Q: The target is UPF0235 protein BHK69_03685 from Alphaproteobacteria: MPAWRESPDGLLLSVRLTPRGGRDGLDGVETLADGREVLKVRVRASPSDGEANAALVALLAKLLGLPRSRVTLVAGASARSKTVLLEGDSATLLARLAAFLAAG

The starting nanobody, numbered sequentially, is: QVQLVESGGGLVQAGGSLRLSCAASERIFRLYDMGWFRQAPGKEREFVAAISLVGGKTDYADSVKGRFTISRDNNKNTISLQMNSLKPEDTAVYYCAAIPVFSSFRREELYEHWGQGTQVTVSS

A model of the two together, with the target as the first chain:
């Protein structure tokens, strides 16, 4: 299963979140044991679910130039593997993500 | 509907060269990375090469590294495979294929679109 798919509302992105990562950032794509692929994300926020989730949403909004209201955590609030909806043009959003990963 | 069309296959003597091309729809070129697989008679299909949509990252099977070069032209929505120093072992049907961006190139099961294939035959 790829790390993303299109939906009528935008791009659904699969993420593995690591709190207390020293710096906020994107760490590439990882294949999980069940064959799913996820985008690895680090945030400085504490491991508390609410703080880590808010930091994830803020980071993605910042990196992609989206308002916070267009970045929604739709699954996995209590899990390290999460699903995020990004409202916008999928090809544009994917290109921005790829550019950040290549620059890192 | 056919989304990927290969061309450029044929018969060539060992040591020779061929250039394969694959035309893709605009939709594929917006959302997918692309690659080549091949299947010889009686064998399983195997990865040959892939290239990313952004940054132009490439990956090659060890058996073709140094002899084959994958390239893409985003303006023409094509990818190409330049195959040099061809060997009889390179004889196969070659398939163009598309994989969602941010996917591992070697995982054949993630490729969602496949061409019909083009035959490459290398004689001794």

A: All structures and outcomes here are computed by modelling the complex, not measured.

Q: The first round is L to T at position 31 in CDR1, where leucine rests against target W4, S90 and A91. What happens?

A: The modelled interaction gets much weaker, with no reliable pose. Threonine is probably too short and polar for this largely nonpolar patch.

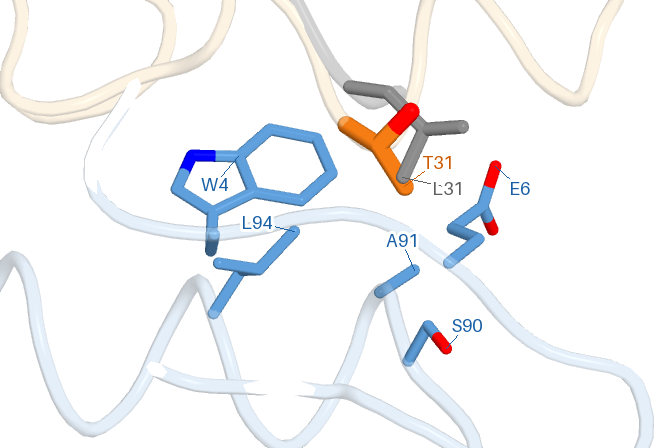
L to T at position 31 near target W4, S90 and A91, with the old side chain gray, the new one orange and target residues blue. Here and below, any dashes link polar atoms that lie close in one sampled model; a bond that most other predictions lack is treated as absent in the text.

Q: What about F to G at position 102 in CDR3? The ring contacts target V29, L94, L97, A98 and L101.

A: The calculation strongly disfavors it and finds no convincing placement. Glycine likely leaves this hydrophobic pocket empty and loosens the loop.

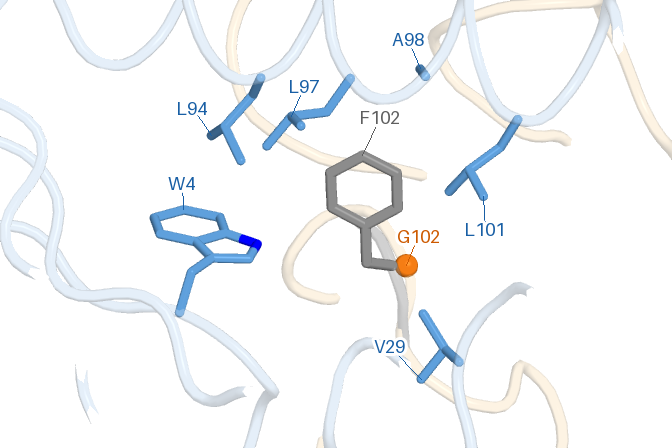
F to G at position 102, overlaid on the earlier pose, near target V29, L94 and L97.

Q: Binder S103 only grazes target P2 and E37. How does S to N at position 103 fare?

A: It is predicted to be highly deleterious, and the pose becomes uncertain. Serine's sparse contacts don't explain why.

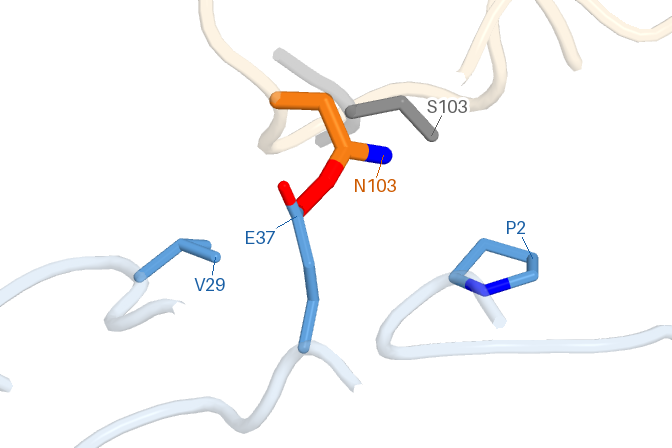
S to N at position 103, beside target P2, V29 and E37.

Q: Next come R to N at position 27, S to D at 104 and L to H at 110. On the target, R27 forms a salt bridge with E6, S104 hydrogen-bonds to E37, and L110 touches M1 and E37.

A: Together they are expected to hurt badly, leaving no dependable pose. Losing a salt bridge and placing an acid near E37 are plausible causes, but neither is isolated.

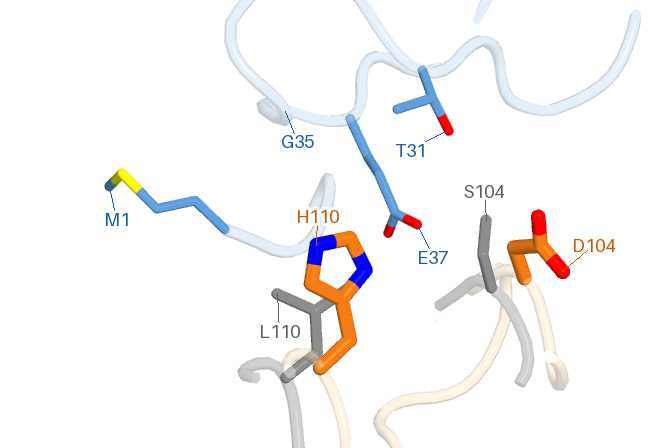
S to D at position 104 and L to H at 110, near target M1 and E37.

Q: And R to Y at position 30, F to I at 102 and L to H at 110? R30 pairs with target D89 and touches A91, F102 fills the pocket, and L110 meets M1 and E37.

A: The modelled interaction gets far weaker, without a credible arrangement. A lost charge pair or poorly fitting isoleucine could contribute, though no single substitution can be blamed.

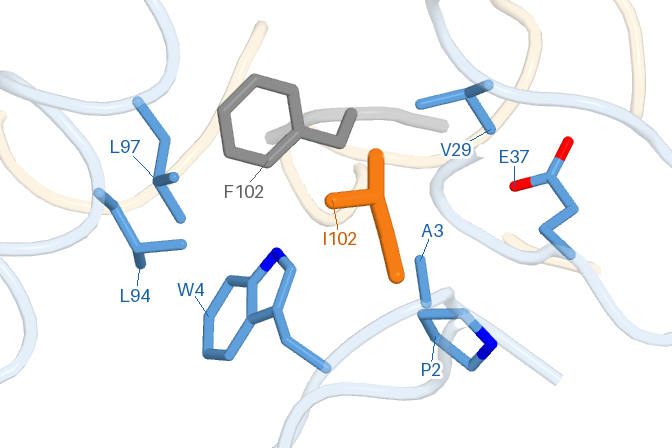
F to I at position 102, overlaid on the earlier pose, near target W4, V29 and L94.

Q: What does L to D at position 31 do, where leucine meets target W4, S90 and A91?

A: It is heavily disfavored, and the pose is unresolved. Together with threonine's result, this suggests the patch needs a nonpolar partner.

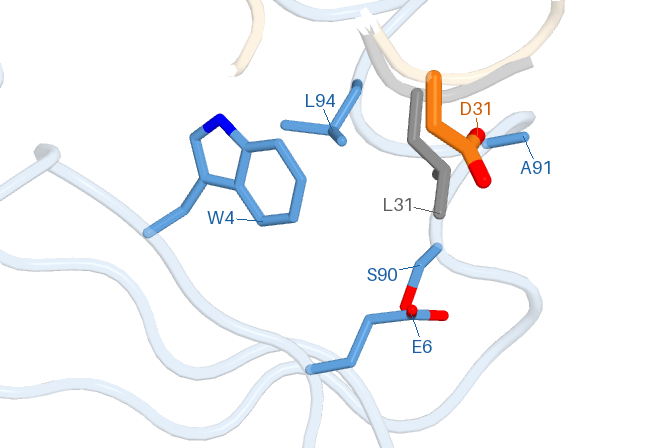
L to D at position 31, overlaid on the earlier pose, near target W4, S90 and A91.

Q: How about L to S at position 110 in CDR3, replacing the leucine against target M1 and E37?

A: The modelled interaction gets stronger, making this the baseline. Serine hardly reaches E37, which gains a hydrogen bond from binder S103 and loses those from S104. Binder R107 loses its bond to target G35. Removing a greasy group beside an acid may let the loop settle differently.

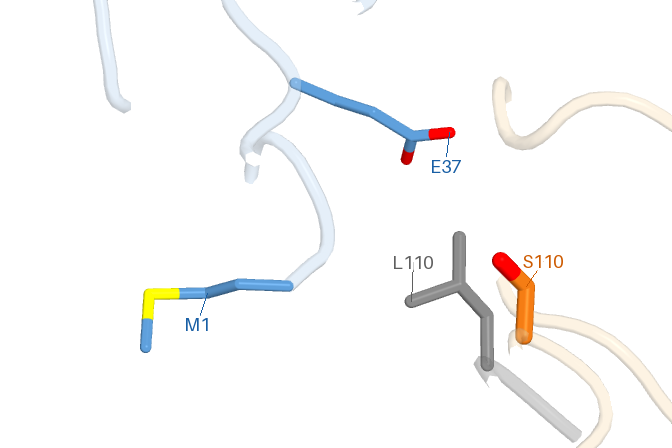
L to S at position 110, near target M1 and E37.

Q: Now F to L at position 102. The ring currently touches target W4, V29, L94, L97, A98 and L101.

A: This is predicted to be beneficial and is carried forward. Leucine keeps W4, L97 and A98, while binder V101 stops packing against W4 and L94. Fewer contacts don't explain a gain, but leucine may fit more comfortably while still supplying the bulk glycine lacks.

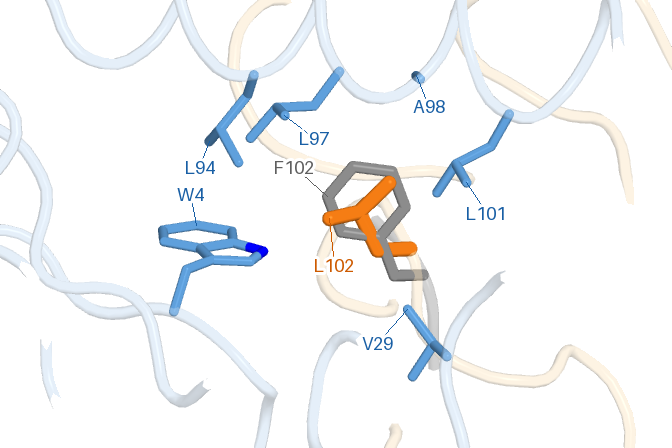
F to L at position 102, among target W4, L97 and A98.

Q: Proline in CDR3 lies against target P2 and W4. What follows from P to S at position 100?

A: It is expected to hurt considerably. Serine keeps both contacts and hydrogen-bonds to W4, and neighboring packing increases, but binder V101 loses its backbone hydrogen bond to W4. Proline's rigidity probably holds that backbone in place.

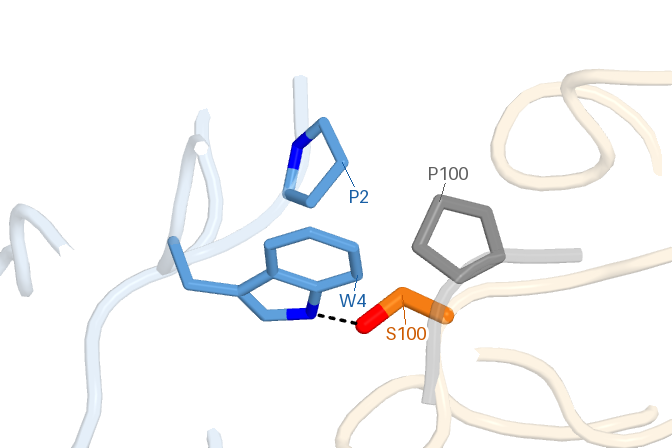
P to S at position 100, beside target P2 and W4.

Q: And R to H at position 107, where the CDR3 arginine now leans on target T31?

A: The calculation disfavors it sharply. Histidine makes no lasting target contact, and a hydrogen bond that binder S110 makes to E37 in the baseline disappears. Arginine's reach and positive charge may suit this acidic neighborhood.

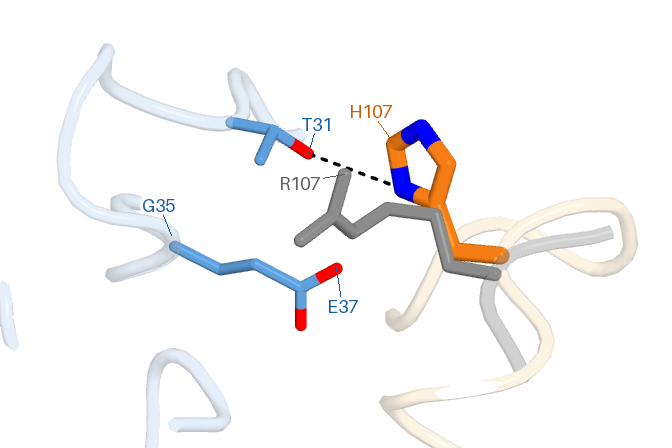
R to H at position 107, near target T31, G35 and E37.

Q: What about S to Y at position 103, with serine now hydrogen-bonded to target E37?

A: It is predicted to be neutral, so the baseline stays. Tyrosine hydrogen-bonds to E37 and the A3 backbone and packs against A3, V29 and E37. Losses elsewhere may offset this, including binder S110's bond to E37 and P100's contact with P2.

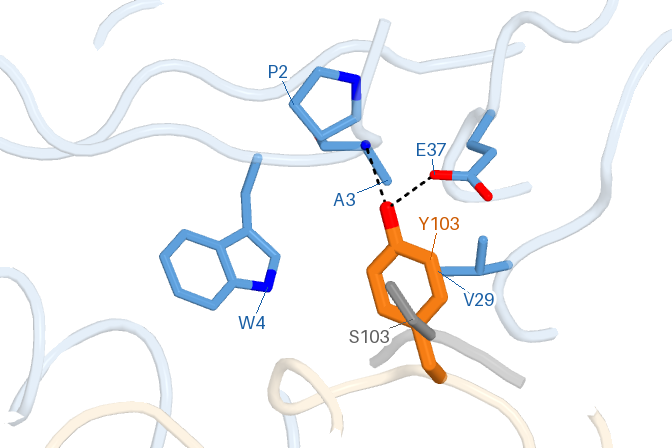
S to Y at position 103, among target A3, V29 and E37.

Q: Suppose that same partner of target E37 changes from S to D at position 103?

A: The modelled interaction weakens greatly, and no trustworthy pose emerges. Aspartate may repel E37, but uncharged asparagine also fared poorly. Perhaps the site prefers a well-placed hydroxyl, which serine and tyrosine share.

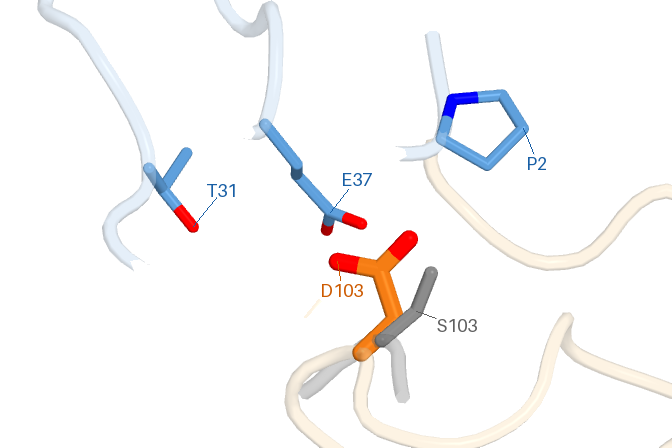
S to D at position 103, overlaid on the earlier pose, near target P2, T31 and E37.

Q: This round combines R to Y at position 27, L to V at 31 and V to F at 101. On the target, R27 pairs with E6, L31 touches S90 and A91, and V101 makes a backbone hydrogen bond to W4.

A: The set is predicted to be very deleterious, with the binder's placement unclear. Lost charge, reduced packing or crowding near W4 could each be responsible.

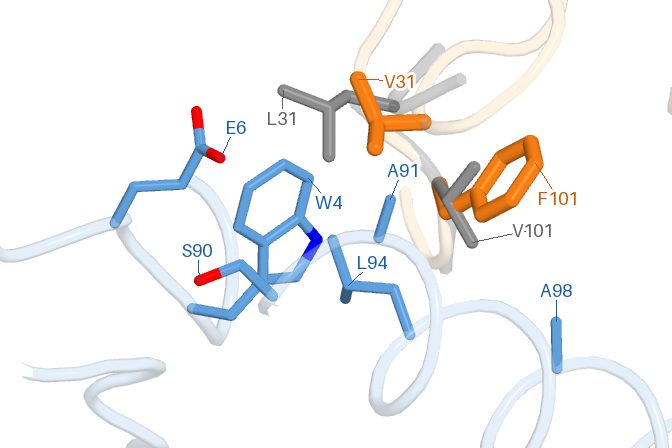
L to V at position 31 and V to F at 101, near target W4, A91 and L94.

Q: What of S to Y at position 103, S to N at 104 and S to Y at 110? S103 and S110 hydrogen-bond to target E37, while S104 just brushes it.

A: The calculation favors the combination, which becomes the baseline. Y103 repeats its contacts with A3, V29 and E37, N104 has no persistent partner, and Y110 hydrogen-bonds to T31 and lies against E37. Binder R107 leaves T31, and L31 and P100 each lose a contact. The tyrosines may complement each other, but Y103 alone was neutral, and the credit can't be assigned.

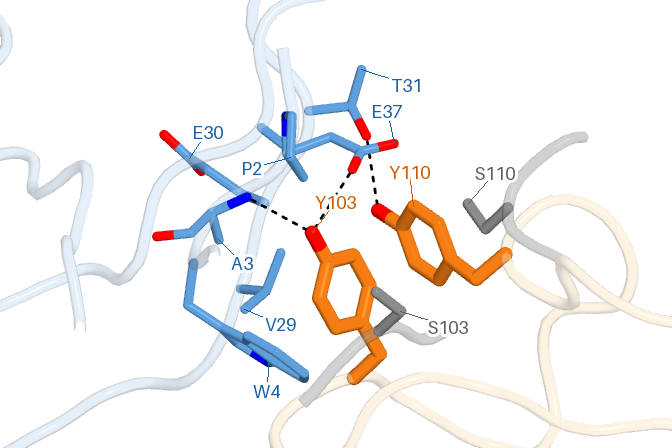
S to Y at positions 103 and 110, around target A3, V29, T31 and E37.

Q: Then Y to W at position 103? Tyrosine contacts target V29 and hydrogen-bonds to A3 and E37.

A: This is expected to hurt a great deal. The pose shifts, with tryptophan against P2 and W4 and bonded to the W4 backbone. Binder N104 and R107 engage E37, but the R27 salt bridge and Y110's bond to T31 are lost. The larger ring, lacking a hydroxyl, probably cannot sit where tyrosine does.

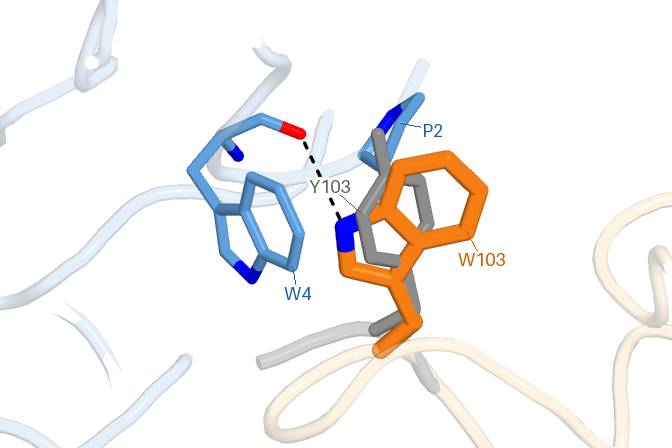
Y to W at position 103 near target P2 and W4, with the old binder overlaid on the new pose.

Q: How does L to M at position 102 compare? Leucine now touches target W4, L94, L97 and A98.

A: The modelled interaction gets weaker. Methionine keeps L97 and A98 but trades W4 and L94 for L39 and L101. Its flexible chain may fill the space beside W4 less well than leucine or phenylalanine.

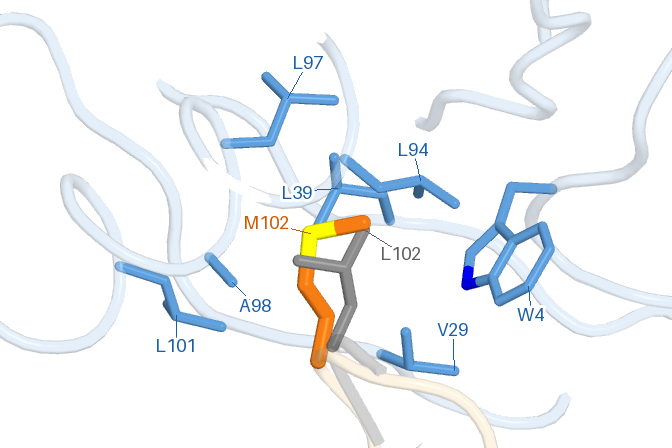
L to M at position 102, among target W4, L39, L97 and L101.

Q: And V to M at position 54 in CDR2, where valine sits on target A95, A98 and A99?

A: It is disfavored. Methionine retains only A95, although binder R30 gains a salt bridge with E6. A compact side chain seems better matched to this flat, alanine-rich helix face.

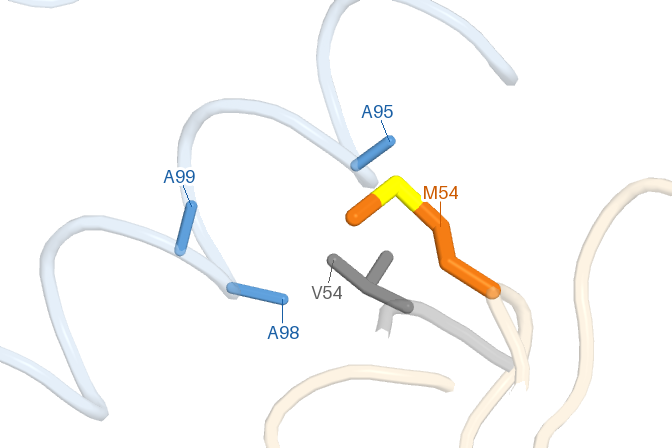
V to M at position 54, against target A95, A98 and A99.

Q: Which design comes out best?

A: The one from round 14, carrying L102, Y103, N104 and Y110. Its modelled interaction is much stronger than the starting nanobody's, and its interface is confidently predicted: QVQLVESGGGLVQAGGSLRLSCAASERIFRLYDMGWFRQAPGKEREFVAAISLVGGKTDYADSVKGRFTISRDNNKNTISLQMNSLKPEDTAVYYCAAIPVLYNFRREEYYEHWGQGTQVTVSS

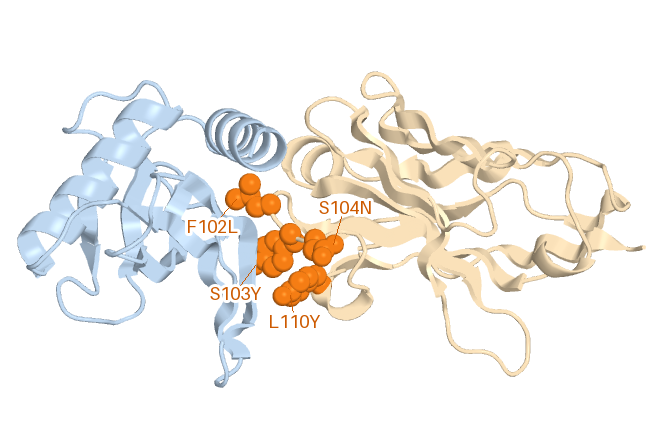
The final complex, with the target pale blue, the binder pale orange and side chains that differ from the start as orange spheres.

Q: What does this target want from a binder?

A: The predictions favor nonpolar cover for target W4 and the nearby helix: leucine at binder positions 31 and 102, compact valine at 54, and proline at 100 supporting V101's backbone bond to W4. Near target T31 and E37, they favor hydroxyl-bearing residues at 103 and 110, best as tyrosines alongside N104, with arginine kept at 107. Binder R27 and R30 pair with target E6 and D89, though they are only changed in combinations.

The calculations argue against short polar residues at 31, serine at 100, glycine or methionine at 102, methionine at 54, histidine at 107, and asparagine, aspartate or tryptophan at 103.